# Editing a minibinder against a pyrroline-5-carboxylate reductase domain protein

The target is a pyrroline-5-carboxylate reductase catalytic N-terminal domain-containing protein from Actinomycetes.

Target sequence: MKITIVGAGNMARGIATRALAGGHMVTVTAKDPGKAVRLVDELRGQATGEGWIAAADASAVDTADIVVLAVPFDAAKQLAAAYGERLSGKVLVDISNPVDASLDALVVAPGTSAAEEIAASVAPGTCVVKAFNTTFAATLIAGEVNSTPLDVFIAGDDEAARKQVADLVTSGGLNPVDVGALRHARELEGFQLLHIALQIREAGHGWASTIKIVAP

Starting binder: SEVKRMTKELLEAIKEEAGVLDKKDSKEELERVYDELLDAAEKGEVTNKLLYKNMDRIFAIYLVYSQNPENKPIYVKLEDIMFAAQQIRNELAR

The predicted pose of the binder on its target:
Amino acid sequence: MKITIVGAGNMARGIATRALAGGHMVTVTAKDPGKAVRLVDELRGQATGEGWIAAADASAVDTADIVVLAVPFDAAKQLAAAYGERLSGKVLVDISNPVDASLDALVVAPGTSAAEEIAASVAPGTCVVKAFNTTFAATLIAGEVNSTPLDVFIAGDDEAARKQVADLVTSGGLNPVDVGALRHARELEGFQLLHIALQIREAGHGWASTIKIVAP
Amino acid sequence: SEVKRMTKELLEAIKEEAGVLDKKDSKEELERVYDELLDAAEKGEVTNKLLYKNMDRIFAIYLVYSQNPENKPIYVKLEDIMFAAQQIRNELAR
């Protein structure tokens, strides 16, 4: 698949690492083009998987199958609106957690989510999918915790779009968990708030834990 | 072989796109990409590394054309050609 990652931070690195492991074409675009170039150079030096990666400007959105907004919630919402019809017919992945500056609460109302607010701002024909928000970047880069692949929870209103993101997750060596409708982003964002709170507590896991369903 | 079939399709797409490029330096570079890949295909020497290198060369042409949104049909096609090359790389890795 053709994957455009918007952002060049640690989560962009993690998602790019998984996409490269899956043999995908990856483009990175960022507000600071120098950060995108440095990220690409680092990932090329790591020889991760059979994928191809480069830095590009926002024109990479025009050619993408999947656009990943690897930026904070406020920026993701602004970019989704600004891209407009360029996103029509595409899968847009929201990875954000709408947490406040103190990491203590969500900044969205209880009856909505960051993903649903982003979905309300996009052009018709854009398929918004919530994914990767329950992962920490270091565990996503590694692809596992204690020799167990990460679970990646996937919510969205378009079944084909959820499957495309699931295929990306599987190809990267991770386990996709389809949770159905986009409204379940509310539970996923809330669960990640709890997951963050566990890192801050006295017996935290040093940002190296992952949320997983263990089933027989 | 599947790689041989896919490489033939890739070469046809490159030649067709080179025929529509209006910037001389970009056209000549894409023709050189065509010539290198054709020579390797005739010798049975199409490798993952060779395809990666030529994807970078095609992407440099993409960057020239993507500066103007009116060139969207051109730079979208260049990226489709790169995607075809990536599918061959995935096939070689199987």
């Amino acid at each position: 698949m053709k994957i455009t990652i918007v952002g060049a931070g640690n989560m962009a690195r993690g998602i790019a690492t998984r996409a490269l492991a899956g043999g995908h074409m990856v483009t990175v675009t960022a507000k600071d083009p120098g950060k995108a170039v440095r990220l690409v150079d680092e990932l090329r030096g790591q020889a991760t998987g059979e994928g191809w990666i480069a830095a590009a400007d926002a024109s990479a959105v025009d050619t993408a199958d999947i656009v990943v907004l690897a930026v904070p919630f406020d920026a993701a919402k602004q970019l989704a609106a600004a891209y407009g019809e360029r996103l029509s017919g595409k899968v847009l992945v929201d990875i954000s957690n709408p947490v406040d500056a103190s990491l203590d609460a969500l900044v969205v109302a209880p009856g909505t989510s960051a993903a649903e607010e982003i979905a309300a701002s996009v052009a018709p024909g854009t398929c918004v999918v919530k994914a990767f928000n329950t992962t920490f970047a270091a565990t996503l880069i590694a692809g596992e915790v204690n020799s167990t692949p990460l679970d990646v929870f996937i919510a969205g209103d378009d079944e084909a779009a959820r499957k495309q993101v699931a295929d990306l997750v599987t190809s990267g060596g991770l386990n996709p968990v389809d949770v159905g409708a986009l409204r379940h982003a509310r539970e996923l964002e809330g669960f990640q708030l709890l997951h963050i709170a566990l890192q801050i507590r006295e017996a935290g896991h040093g940002w190296a834990s992952t949320i997983k369903i263990v089933a027989p | 072989s599947e790689v041989k079939r896919m490489t033939k399709e890739l070469l046809e797409a490159i030649k067709e796109e080179a025929g529509v490029l209006d910037k001389k330096d970009s056209k000549e570079e894409l023709e050189r990409v065509y010539d290198e890949l054709l020579d390797a295909a005739e010798k049975g020497e199409v490798t993952n590394k060779l395809l990666y290198k030529n994807m970078d060369r095609i992407f440099a042409i993409y960057l020239v054309y993507s500066q103007n949104p009116e060139n969207k049909p051109i730079y979208v096609k260049l990226e489709d050609i790169m995607f075809a090359a990536q599918q061959i790389r995935n096939e070689l890795a199987r």

All structures and changes in binding described here are computed predictions, not measurements.

1. In the starting binder, the first incumbent, Asp56 on helix 3 forms a salt bridge with target Arg44 and a hydrogen bond with Trp52. Binder Phe83 on helix 4 rests against target Met1, Lys2 and Met25. What do D56I and F83E do?

Prediction: They are expected to hurt binding greatly. No reliable bound structure emerges, but removing a charge pair and putting a carboxylate beside methionines could both be costly.

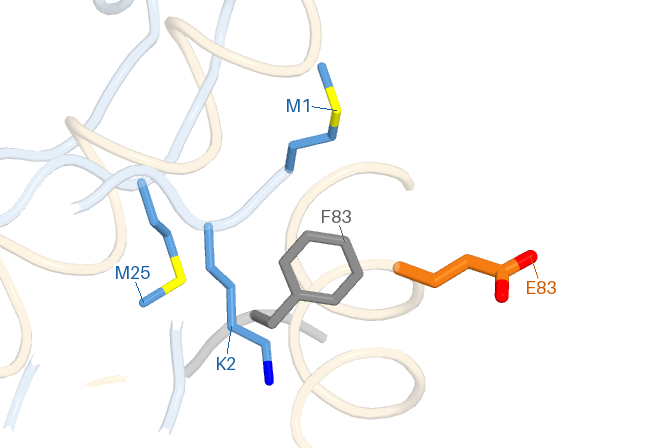
F83E overlaid on the incumbent's pose near target Met1, Lys2 and Met25, with the old side chain gray, the new one orange and target residues blue. The close-ups each come from a single predicted structure, whose polar contacts are dashed; the text follows the consensus of the predictions, so the two can differ.

2. Binder Met82 on helix 4 touches target Met25 and Trp52. What happens when M82Y accompanies D56Q, which replaces the partner of target Arg44?

Prediction: A large loss of binding is expected, and the pose is uncertain. Glutamine cannot supply the salt bridge, and tyrosine may be too bulky here.

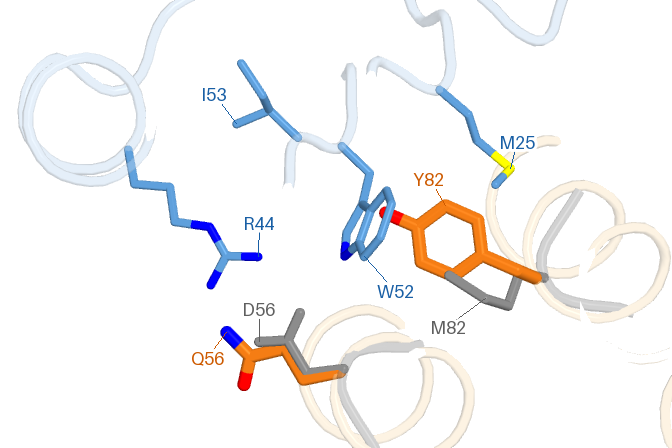
M82Y and D56Q overlaid on the incumbent's pose, with target Met25, Arg44 and Trp52.

3. On binder helix 4, Lys72 lies against target Asp62, and Arg89 hydrogen-bonds to the backbone of target Glu50. How do K72E and R89K fare?

Prediction: This pair is expected to hurt badly. The binder cannot be placed with confidence, though repulsion between its new Glu72 and target Asp62 is a plausible cause.

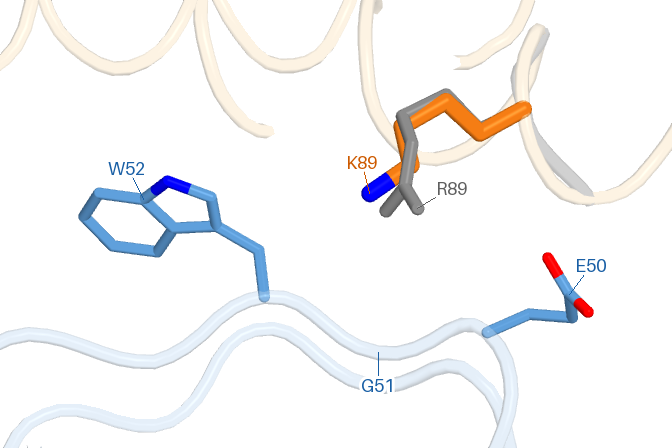
R89K overlaid on the incumbent's pose, with target Glu50, Gly51 and Trp52.

4. Binder Asp80 on helix 4 forms a salt bridge with target Lys2. What follows from D80Q together with R89F, at the contact with target Glu50's backbone?

Prediction: Binding is expected to suffer heavily. Gln80 has no lasting contact, and Phe89 leans on target Glu50 without a hydrogen bond. Binder Glu79 takes over the bridge to target Lys2, apparently without making up the loss.

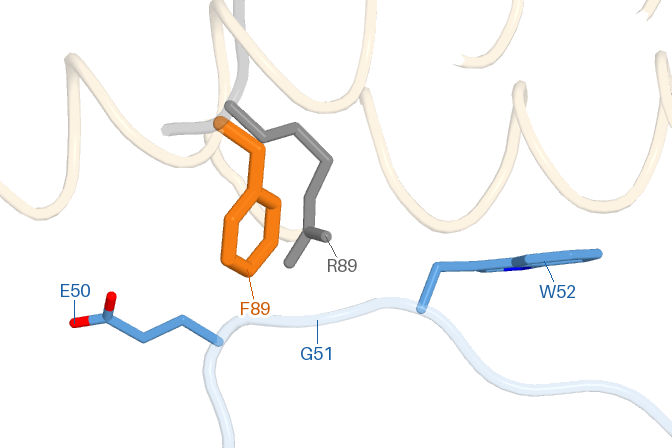
R89F beside target Glu50, Gly51 and Trp52.

5. Binder Phe59 on helix 3 covers target Trp52 and Ala54, while Phe83 meets target Met1, Lys2 and Met25. What comes of F59H and F83M?

Prediction: The edits are expected to help, and this design becomes the incumbent. Both positions keep their partners, while binder Leu63 and Tyr75 gain contacts with target Ala56 and Ser59, respectively. The helices may settle more favorably, though neither edit can be credited alone.

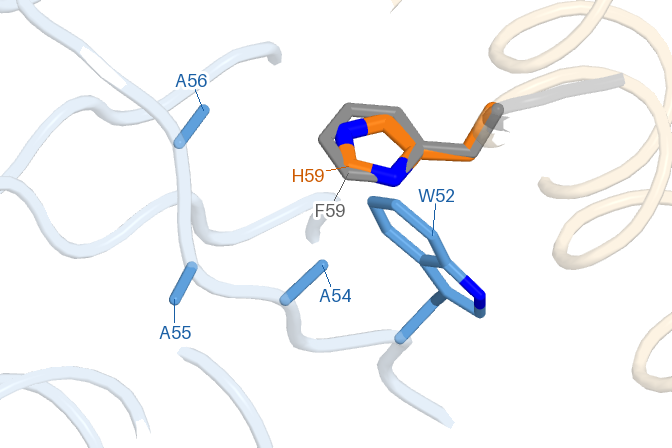
F59H beside target Trp52, Ala54, Ala55 and Ala56.

6. Binder Asp56 still bonds to target Arg44 and Trp52, and Met83 touches target Met1, Lys2 and Met25. What about D56T with M83L?

Prediction: They are expected to hurt severely. Leu83 keeps the same neighbors, and Thr56 retains the hydrogen bond to target Trp52. The missing salt bridge is the likeliest cause, consistent with designs 1 and 2.

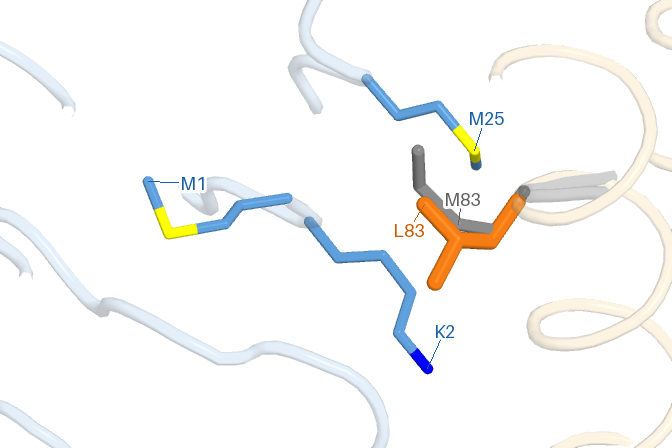
M83L beside target Met1, Lys2 and Met25.

7. Binder Asp80 pairs with target Lys2, and Arg89 now bonds to the backbone of target Glu50 and Gly51. What do D80E and R89Q change?

Prediction: Much weaker binding is expected, with no dependable pose. Glutamate keeps the charge but may misplace it, and glutamine may fall short of the target loop.

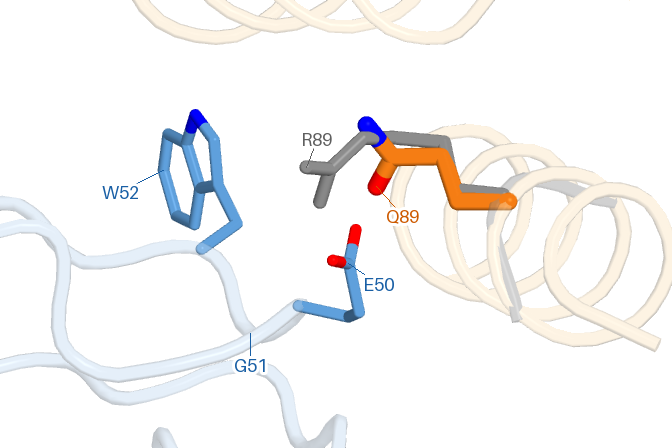
R89Q overlaid on the incumbent's pose, with target Glu50, Gly51 and Trp52.

8. Binder Tyr52 on helix 3 lies against target Arg44 and Trp52, hydrogen-bonding to the arginine. Binder Asn90 on helix 4 bonds to the backbone of target Gly23. How do Y52I and N90S fare?

Prediction: The pair is expected to hurt greatly. Ile52 only grazes target Trp52, and Ser90 scarcely reaches Gly23. Both replacements seem too short to preserve the packing and hydrogen bonds.

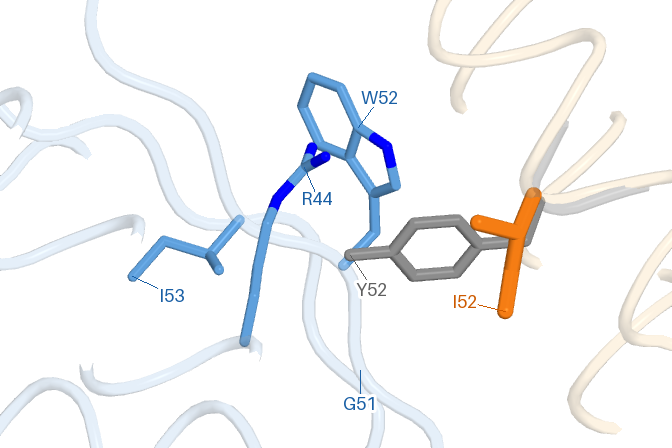
Y52I beside target Arg44, Gly51, Trp52 and Ile53.

9. Glu70, in a binder loop, has no regular partner on the target, while binder Met83 touches target Met1, Lys2 and Met25. What do E70K and M83F do?

Prediction: Binding is expected to benefit, and both edits carry forward. Lys70 likewise makes no lasting contact, and the restored Phe83 covers the same patch. Binder His59 gains a hydrogen bond to target Ala55's backbone, and Ser66 gains one to target Asp57. These may explain the gain, but which edit produces them is unclear.

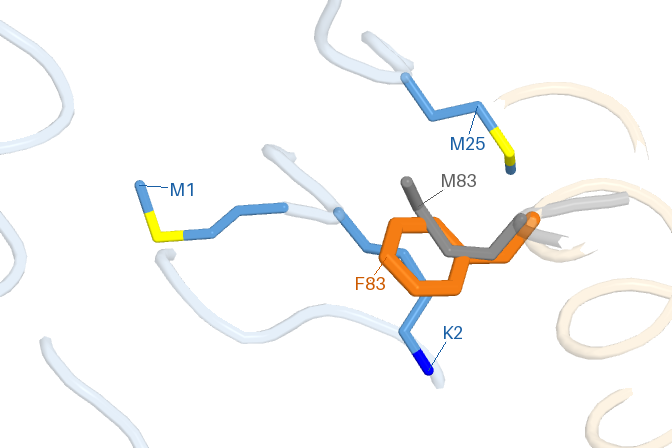
M83F beside target Met1, Lys2 and Met25.

10. On binder helix 4, Glu79 touches target Met25 and Thr63, and Asn90 bonds to target Gly23. What results from E79H and N90L?

Prediction: They are expected to help, giving a new incumbent. His79 touches target Lys2 as well as Met25 and Thr63. Leu90 gives up the hydrogen bond but rests against target Gly23 and Glu50. Broader packing at either position may account for the gain.

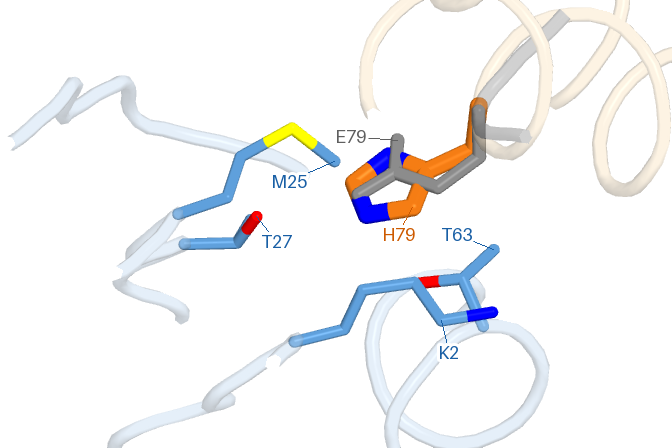
E79H beside target Lys2, Met25, Thr27 and Thr63.

11. Binder Lys72 now forms a salt bridge with target Asp62, and Phe83 covers target Met1, Lys2 and Met25. What about K72R and F83Y?

Prediction: Little change in binding is expected, so the incumbent stays. Arg72 preserves the bridge. Tyr83 preserves the packing and adds a hydrogen bond to target Met1's backbone, which may only repay the cost of taking its hydroxyl out of water.

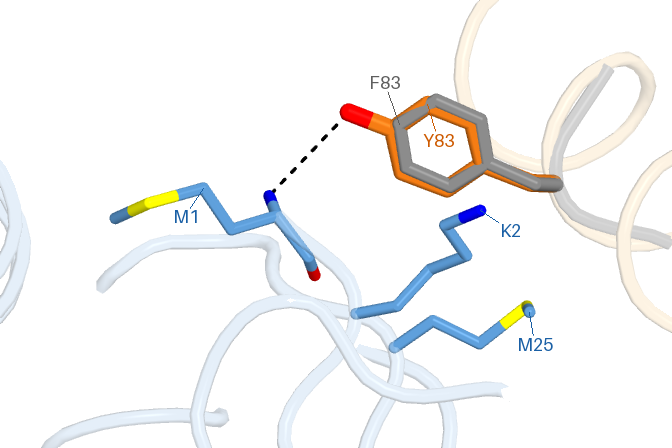
F83Y beside target Met1, Lys2 and Met25.

12. On binder helix 3, Asn48 hydrogen-bonds to target Glu50, while Tyr62 bonds to target Ser59 and Ala60 and touches Thr63. How do N48K and Y62L fare?

Prediction: The pair is expected neither to help nor to hurt, and is not kept. Lys48 forms a salt bridge with target Glu50, while Leu62 loses steady contact. Gain and loss may cancel, or both may be minor.

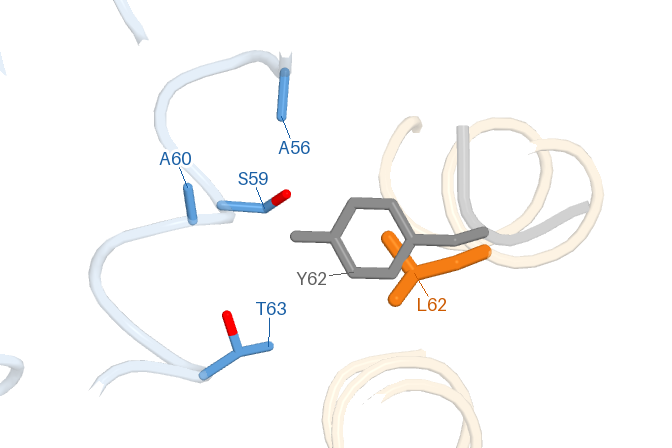
Y62L beside target Ala56, Ser59, Ala60 and Thr63.

13. Binder Tyr75 on helix 4 touches target Ser59 and hydrogen-bonds to Asp62. Binder Arg89 now has a salt bridge to target Glu50 besides its backbone bonds. What do Y75F and R89K do?

Prediction: Binding is expected to stay about level, leaving the incumbent in place. Phe75 keeps only the contact with target Ser59, and Lys89 keeps the backbone bonds without the bridge. This tolerance points to K72E as the trouble in design 3, although the surrounding sequence differs.

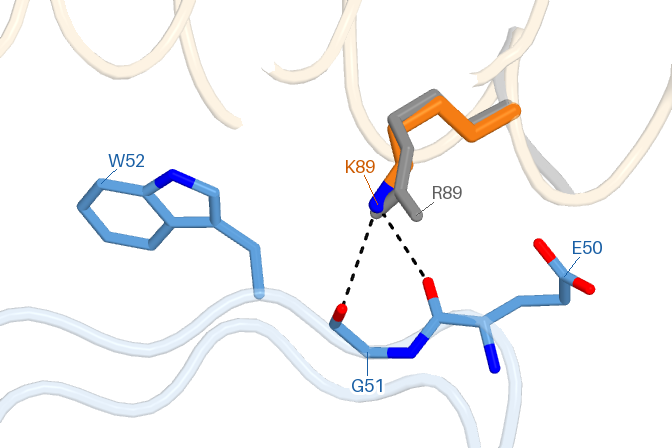
R89K beside target Glu50, Gly51 and Trp52.

14. Binder Met55 on helix 3 and Met82 on helix 4 both press against target Met25 and Trp52. What follows from M55W and M82I?

Prediction: These edits are expected to hurt. Ile82 keeps both partners, but Trp55 touches only target Trp52, and binder Asp56 loses its hydrogen bond to that residue. Bulky or branched side chains probably fit this patch less well than flexible methionines.

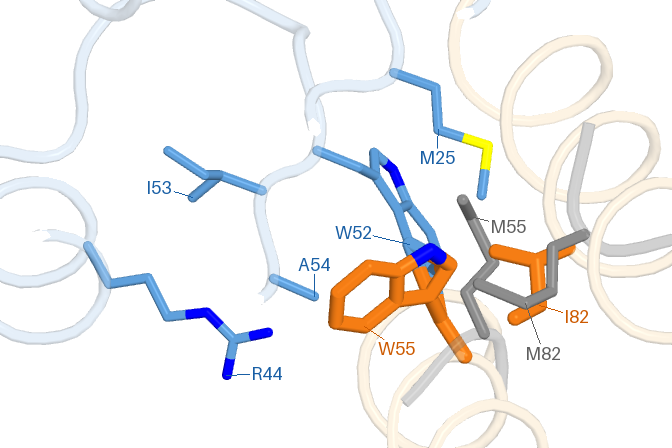
M55W and M82I beside target Met25, Arg44 and Trp52.

15. On binder helix 3, Asn48 and Ser66 hydrogen-bond to target Glu50 and Asp57, respectively. What comes of N48S and S66A?

Prediction: No appreciable effect is expected, and the incumbent remains. Ser48 maintains its bond, while Ala66 merely brushes target Asp57 and Ser59. The bond to Asp57 therefore seems to contribute little.

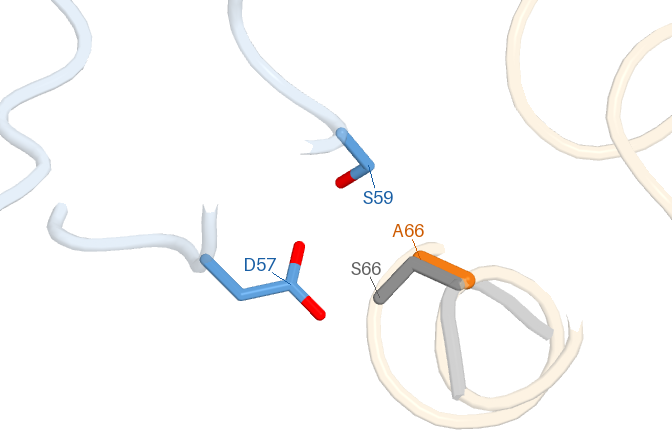
S66A beside target Asp57 and Ser59.

16. Lys23, in a binder loop, makes no lasting target contact, while binder Leu90 rests on target Gly23 and Glu50. What do K23D and L90R change?

Prediction: Expected binding is much the same, and neither edit is kept. Asp23 finds no steady partner either. Arg90 touches target Gly23 without pairing with Glu50, suggesting that this position need not be hydrophobic.

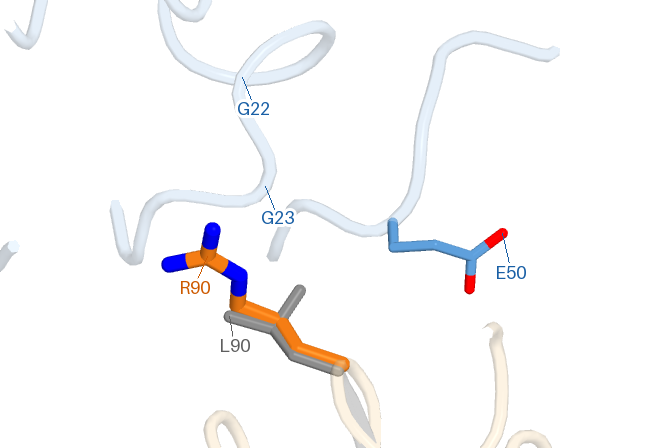
L90R beside target Gly22, Gly23 and Glu50.

The best overall is design 10, which carries F59H, E70K, E79H and N90L and is predicted to bind far better than the start.

Final binder: SEVKRMTKELLEAIKEEAGVLDKKDSKEELERVYDELLDAAEKGEVTNKLLYKNMDRIHAIYLVYSQNPKNKPIYVKLHDIMFAAQQIRLELAR

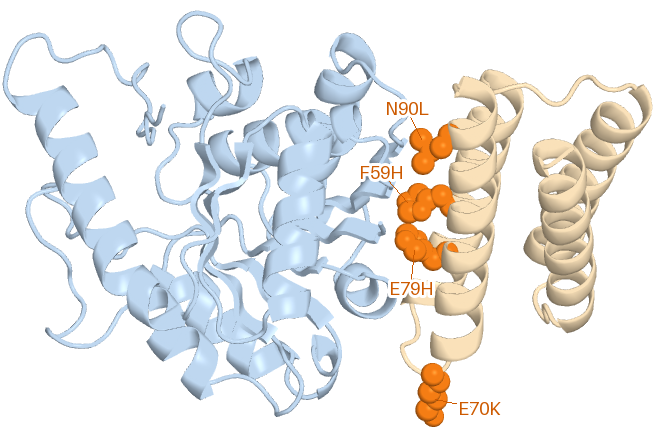
The final complex, with the target pale blue, the binder pale orange and side chains that differ from the start as orange spheres.

The predictions favor a binder whose helices 3 and 4 cover the target's strand residues Met25 and Trp52. That center suits flexible methionines at binder positions 55 and 82, tyrosine at 52 and an aromatic ring at 83, where methionine also serves. Histidines at 59 and 79 and leucine at 90 accompany gains, although paired edits leave individual credit uncertain.

Around the center, the predictions favor matching charges: binder Asp56 with target Arg44, binder Asp80 with target Lys2, and lysine or arginine at 72 with target Asp62. Binder position 89 suits a long, positive hydrogen-bond donor for the backbone of target Glu50 and Gly51. Binder positions 48, 62, 66 and 75 appear more forgiving. The predictions argue against replacing Asp56 or Asp80, putting acids at 72 or 83, shortening 52 and 90 together, or crowding the methionine positions with large rings.